# Shaping a minibinder against a Streptomyces Kre9/Knh1-like domain

The target is a Streptomyces protein containing a yeast cell wall synthesis Kre9/Knh1-like N-terminal domain.

Target sequence: MQLGADSLLVQAPAEGEVWEAGKDHLVRWLLTGPVDPVDIHLVQREGASTVTRAVLAGGLPPHETSVRVSIPADTPAGEYLLLVTSQGLLDAYSRPFSITAA

Starting minibinder, 64 residues: HILVLRQKIWREAPDTVVVQFRLPRRLARELARKLARVYRENLGFRAVRYWKRGGYWHVRFREI

Predicted starting complex, target first:
Amino acid sequence: MQLGADSLLVQAPAEGEVWEAGKDHLVRWLLTGPVDPVDIHLVQREGASTVTRAVLAGGLPPHETSVRVSIPADTPAGEYLLLVTSQGLLDAYSRPFSITAA
Amino acid sequence: HILVLRQKIWREAPDTVVVQFRLPRRLARELARKLARVYRENLGFRAVRYWKRGGYWHVRFREI
Repeated sequence: MQLGADSLLVQAPAEGEVWEAGKDHLVRWLLTGPVDPVDIHLVQREGASTVTRAVLAGGLPPHETSVRVSIPADTPAGEYLLLVTSQGLLDAYSRPFSITAA
Repeated sequence: HILVLRQKIWREAPDTVVVQFRLPRRLARELARKLARVYRENLGFRAVRYWKRGGYWHVRFREI
């Protein structure tokens, strides 16, 4: 049976954390079990949907449990979430945080 | 046939996690029990609620 009990929990950015566009920032997560490589998306909620605004990292080994990502300098100020996703089988979201303009 | 499982995971609060998935009831109960064990043993969370809404099963976890 192909039930995945492996899991990933985003720890950073924390709720209300403030990131700056054009700067590097730390993403951290907790991991259990063998999880396939992850991509990190910068997303916003729009209505009932979540929309990717940027792909910050791809194909990362998840056992490293952290990575520094560069926020594009042209990122509009606003409220965002991070999505850490493993091949579309596991989608883990941060809490909402803010980005300020470069 | 192999079921392709997709899990959506988010925090409702710093100490509270929800896992959402779509499975038939018997398999959903099995996955919820496995998740409860994994979360307790490896992540430091306990399952506090299990429910179905909109065709999806949910498990809420609270940090121990």

The site comprises the target's N-terminal stretch, a patch at Leu30 to Thr32, and the segment from Gly88 to Arg95. The binder's first strand pairs with the backbone of target Leu89, Asp91 and Tyr93, while its helix lies across target Leu3, Ala5, Ser7, Leu9 and Thr32. All structures here are modeled, so read every effect on binding as a prediction rather than a measurement.

## Round 1: Arg6→Met/Gln7→His

The Arg6→Met/Gln7→His variant is expected to bind far more weakly than the starting design, which remains the incumbent. Binder Arg6, in the loop before the first strand, forms a salt bridge with target Asp91, hydrogen bonds to the Gly88 backbone and leans on Leu89. Methionine only grazes the last two. Binder His7 preserves the strand pairing and adds contact with target Leu90, so the lost polar bonds at position 6 look the likelier cause, though neither mutation is isolated.

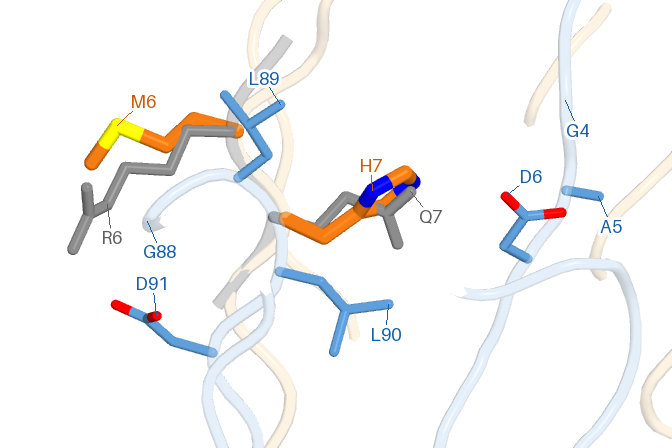
Arg6→Met/Gln7→His near target Gly88 to Asp91, with old side chains gray, new ones orange and target residues blue. In every panel, a dashed line is a polar contact in that particular model; the text goes by what most predictions agree on, which may be fewer bonds.

## Round 2: Glu30→Lys

In silico, the affinity of the Glu30→Lys variant is about level with the incumbent's, and the mutation is not kept. Either side chain at this helix position rests against target Leu3. That contact probably uses the aliphatic stem they share, leaving the terminal charge unimportant.

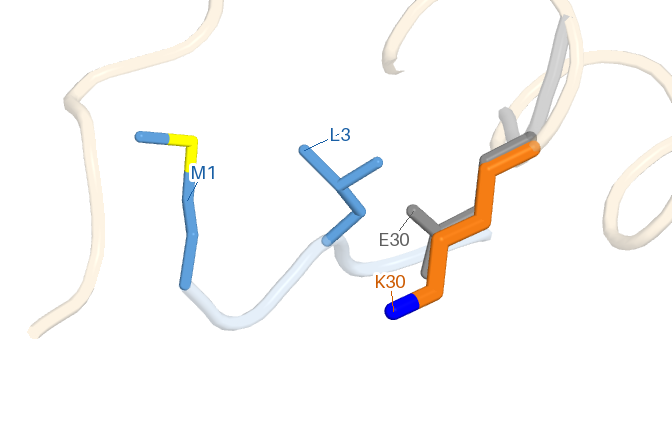
Glu30→Lys beside target Met1 and Leu3.

## Round 3: Ile9→Phe/Ala13→Trp

Under Ile9→Phe/Ala13→Trp, predicted affinity falls steeply, and the incumbent stays. Binder Ile9 sits against target Leu90 and Ala92 while its backbone pairs with Asp91 and Tyr93. Binder Ala13 just reaches target Arg95. The variant cannot be placed reliably, so crowding of the paired strands is only a guess, and either ring could be responsible.

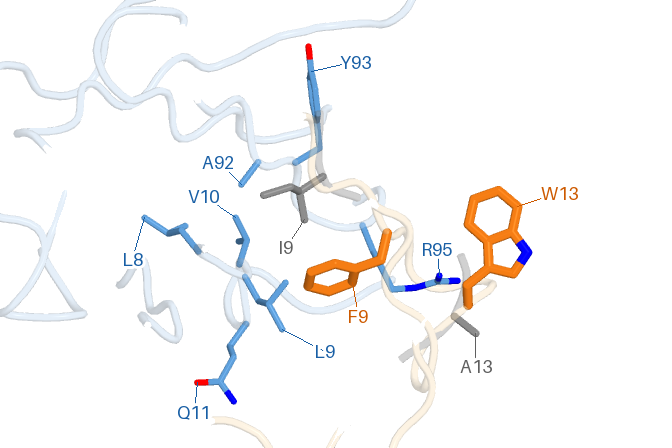
Ile9→Phe/Ala13→Trp overlaid on the incumbent's pose, near target Leu9, Ala92, Tyr93 and Arg95.

## Round 4: Leu43→Asn

The Leu43→Asn variant is predicted to bind much less tightly than the incumbent and is dropped. Binder Leu43, at the end of the helix, nestles among target Leu9, Leu30 and Thr32. No dependable complex emerges for asparagine, but a polar amide would plausibly shed its water in this largely greasy patch with little in return.

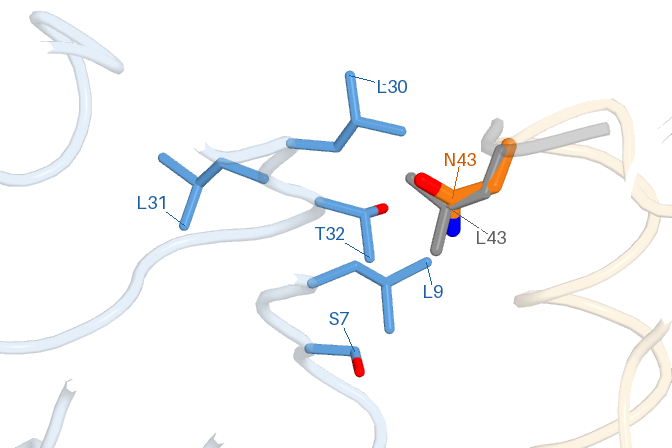
Leu43→Asn superposed on the incumbent's pose, among target Leu9, Leu30 and Thr32.

## Round 5: Arg6→Leu/Leu43→Phe

Computed affinity for Arg6→Leu/Leu43→Phe declines sharply, leaving the incumbent in place. Leucine cannot reproduce arginine's bonds to target Gly88 and Asp91, and phenylalanine asks the patch around target Leu9 to accept a larger group. The binding geometry is uncertain, and this round alone cannot separate the two effects.

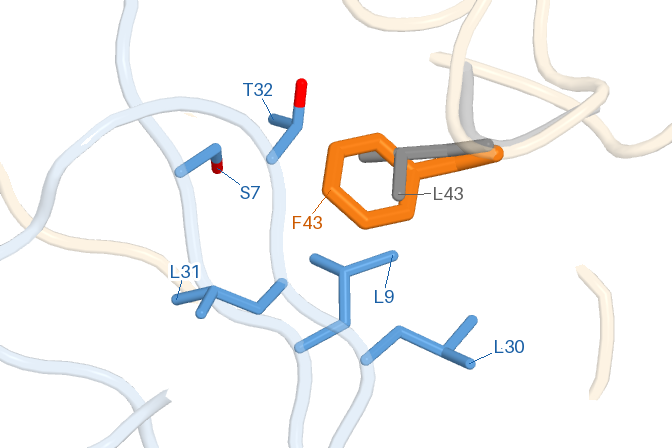
Leu43→Phe laid onto the incumbent's pose, near target Ser7, Leu9, Leu30 and Thr32.

## Round 6: Val17→Met

With Val17→Met, modeled affinity moves far downward, so valine stays. Binder Val17, on the second strand, meets target Leu9, as do binder Tyr39, Leu43 and Phe45. The variant has no trustworthy bound arrangement. Perhaps this cluster lacks room for a longer side chain from position 17.

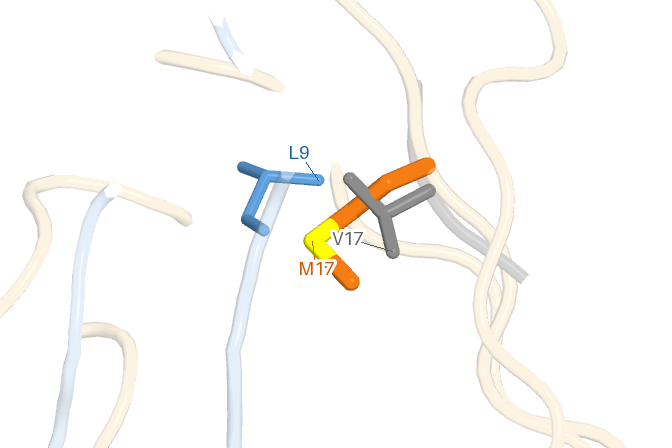
Val17→Met next to target Leu9.

## Round 7: Glu12→Gly

The Glu12→Gly variant is expected to show much weaker binding than the incumbent and is set aside. Binder Glu12 hydrogen bonds to target Arg95 through its backbone, which glycine could also do, so that contact does not explain the loss. The modeled placement becomes unreliable, possibly because glycine loosens the first strand.

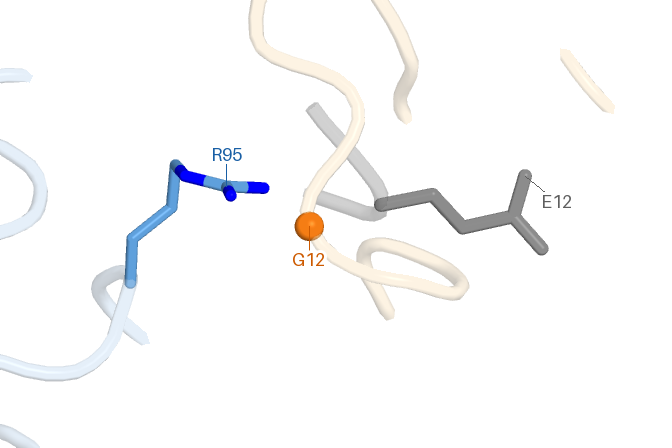
Glu12→Gly overlaid on the incumbent's pose, beside target Arg95.

## Round 8: Arg6→Phe

In silico, Arg6→Phe leaves affinity far below the incumbent's, and arginine is retained. No convincing complex is obtained. A phenyl ring might cover target Leu89, but it offers neither a charge for Asp91 nor a donor for the Gly88 backbone. This single mutation suggests that hydrophobic bulk is no substitute for those interactions.

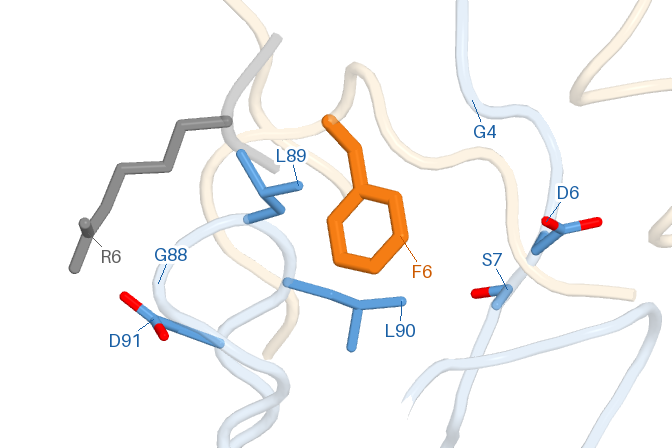
Arg6→Phe superposed on the incumbent's pose, near target Gly88, Leu89 and Asp91.

## Round 9: Glu30→Met

Under Glu30→Met, predicted affinity hardly moves, and the incumbent stands. Methionine lies against target Leu3 just as glutamate does. Negative, positive and neutral side chains now fare alike here, which points to reach mattering more than charge.

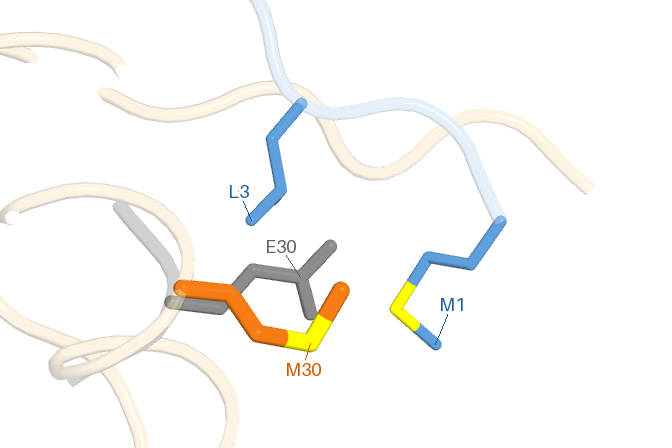
Glu30→Met beside target Met1 and Leu3.

## Round 10: Leu5→Val

The Leu5→Val variant is predicted to bind far more strongly and becomes the incumbent. This loop residue makes little contact itself: leucine brushes target Leu3, Gly4 and Leu89, and valine brushes only the two leucines. The gain appears nearby, in new main-chain hydrogen bonds from binder His1 to target Gln2 and from binder Leu3 to target Gln2 and Gly4. The smaller, β-branched valine may favor an extended backbone that lets the two N-termini pair.

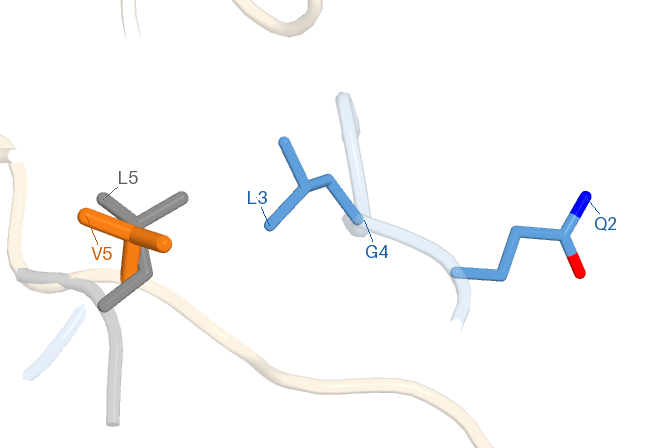
Leu5→Val alongside target Gln2, Leu3 and Gly4.

## Round 11: Arg6→Asn

Computed affinity for Arg6→Asn drops far below that of the Val5 incumbent, and the mutation is discarded. Asparagine still touches target Leu89 but loses the hydrogen bond to the Gly88 backbone, probably for lack of reach. Binder Gln7 also lets go of target Leu90, and contact gained between binder Leu43 and target Leu30 evidently does not compensate.

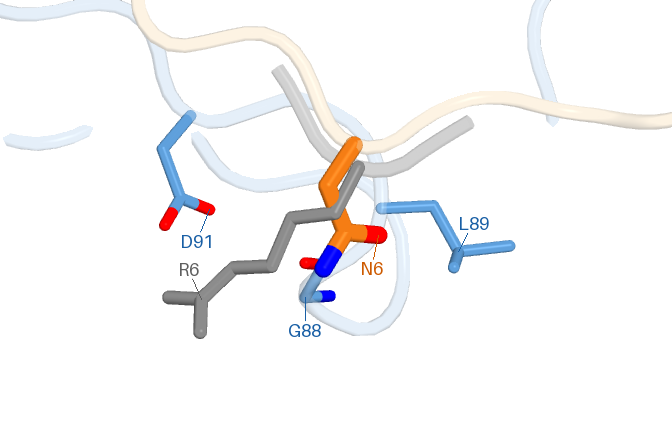
Arg6→Asn near target Gly88, Leu89 and Asp91.

## Round 12: Glu30→Asp/Leu35→Ile

With Glu30→Asp/Leu35→Ile, modeled affinity takes a large step down, and neither mutation is kept. The shorter Asp30 scarcely reaches target Leu3, while Ile35 maintains leucine's contact with target Ala5. Binder Leu31 loses that same alanine, and binder Leu3 loses its backbone bond to target Gly4. Either the shortened side chain or a β-branched residue in the helix could unsettle the hold on the target's N-terminus.

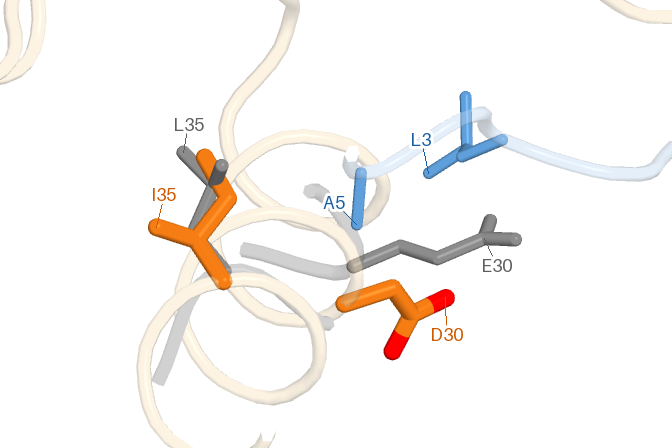
Glu30→Asp/Leu35→Ile with target Leu3 and Ala5.

## Round 13: Arg6→Tyr/Gln7→Trp

The Arg6→Tyr/Gln7→Trp variant is expected to bind much more weakly, so the incumbent carries on. There, binder Arg6 bonds to target Gly88, while binder Gln7 pairs with target Leu89 and Asp91 and touches Leu90. The variant's position on the target is unresolved. Losing arginine could suffice, judging by earlier rounds, but tryptophan may also obstruct the pairing.

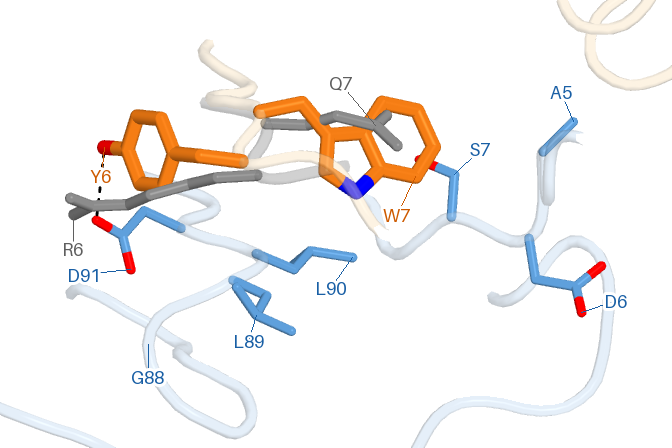
Arg6→Tyr/Gln7→Trp near target Asp6, Ser7 and Gly88 to Asp91.

## Round 14: Ile9→Tyr

In silico, affinity declines steeply for Ile9→Tyr, and isoleucine stays. As with the variant carrying Phe9, no reliable complex results, but here the aromatic replacement stands alone. The space over target Leu90 and Ala92 seems to suit a compact aliphatic group, and a ring may pry the paired strands apart.

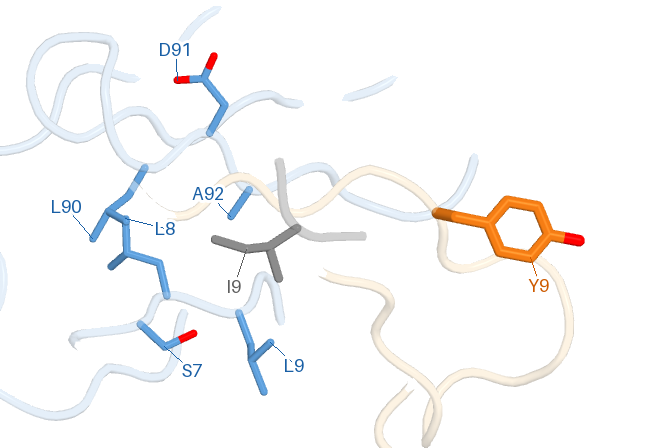
Ile9→Tyr laid onto the incumbent's pose, near target Ser7, Leu9, Leu90 and Ala92.

## Round 15: Arg6→Pro

Under Arg6→Pro, predicted affinity falls a long way, and the incumbent is unchanged. Proline cannot supply arginine's hydrogen bond to target Gly88, and it constrains the backbone just before the pairing strand. Both may matter, although the model is too uncertain to show the new contacts.

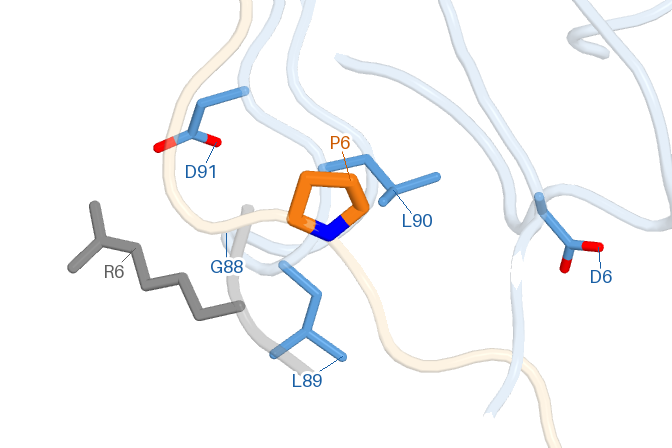
Arg6→Pro overlaid on the incumbent's pose, near target Gly88, Leu89 and Asp91.

## Round 16: Arg11→Tyr

The Arg11→Tyr variant is predicted to bind more strongly and takes over as incumbent, with Val5 retained. Like arginine at this first-strand position, tyrosine hydrogen bonds to the target's Val10 backbone and engages Arg95, but it also lies against target Leu9 and Ser94. Broader packing and the removal of a positive charge beside Arg95 may both help.

Elsewhere, binder Gln7 gains hydrogen bonds to target Ser7 and the Asp6 backbone, and binder Trp10 meets target Tyr93. In exchange, binder Val4, Glu12 and Tyr39 lose their respective contacts with target Leu89, Arg95 and Leu9.

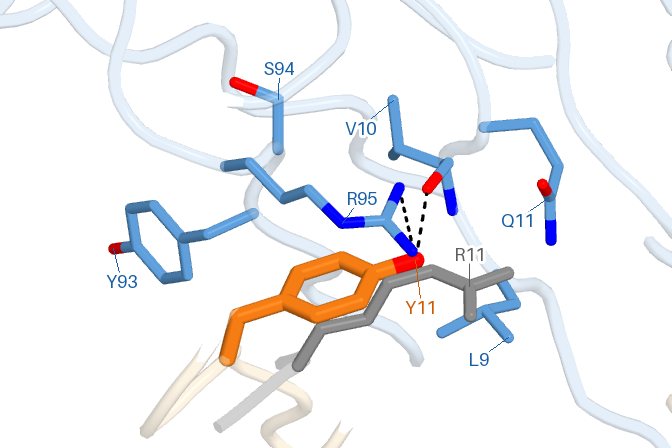
Arg11→Tyr among target Leu9, Val10, Ser94 and Arg95.

## Round 17: Arg6→Lys/Leu43→Phe

Computed affinity for Arg6→Lys/Leu43→Phe improves on the incumbent's, and both mutations are kept. Lysine preserves arginine's interactions with the target: the Gly88 hydrogen bond, the Leu89 contact and the Asp91 salt bridge. Phenylalanine retains target Leu9, Leu30 and Thr32 and extends to Ser7, Leu8 and Leu31, while binder Lys34 and Val38 settle against target Ala5.

Fuller packing by the ring is a plausible source of the gain, but neither mutation is tested alone. The result also suggests that Leu6 is the liability in round 5, although the backgrounds differ.

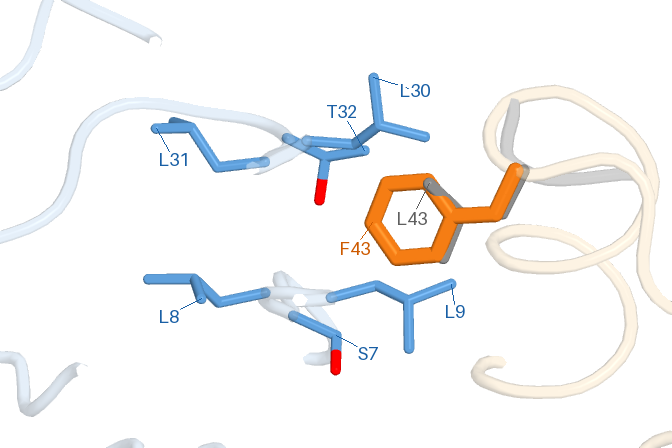
Leu43→Phe with target Ser7 to Leu9 and Leu30 to Thr32.

## The resulting design

The best design is that of round 17, carrying Leu5→Val/Arg6→Lys/Arg11→Tyr/Leu43→Phe. It is predicted to bind far better than the start, and its interface is modeled with confidence.

Final sequence: HILVVKQKIWYEAPDTVVVQFRLPRRLARELARKLARVYRENFGFRAVRYWKRGGYWHVRFREI

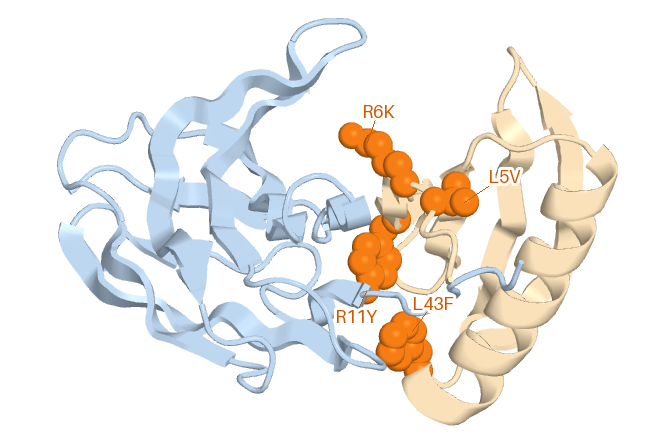
The whole final complex, with the target pale blue, the binder pale orange and side chains that differ from the start as orange spheres.

## What this target wants from a binder

The predictions favor backbone pairing in two places: binder positions 7 and 9 along target Leu89 to Tyr93, and the binder's N-terminus along target Gln2 and Gly4, which comes with valine at position 5. Position 6 calls for a long, positively charged donor, arginine or lysine, that can reach target Gly88 and Asp91. Isoleucine suits position 9, and tyrosine is preferred to arginine at 11.

Around target Leu9, the models favor valine at binder position 17 and a large hydrophobic residue at 43, with phenylalanine doing best in the company of Lys6. Position 30 appears indifferent to charge, provided it reaches target Leu3. The predictions argue against uncharged residues at 6, aromatic rings at 9, glycine at 12, methionine at 17, asparagine at 43, and Asp30 combined with Ile35.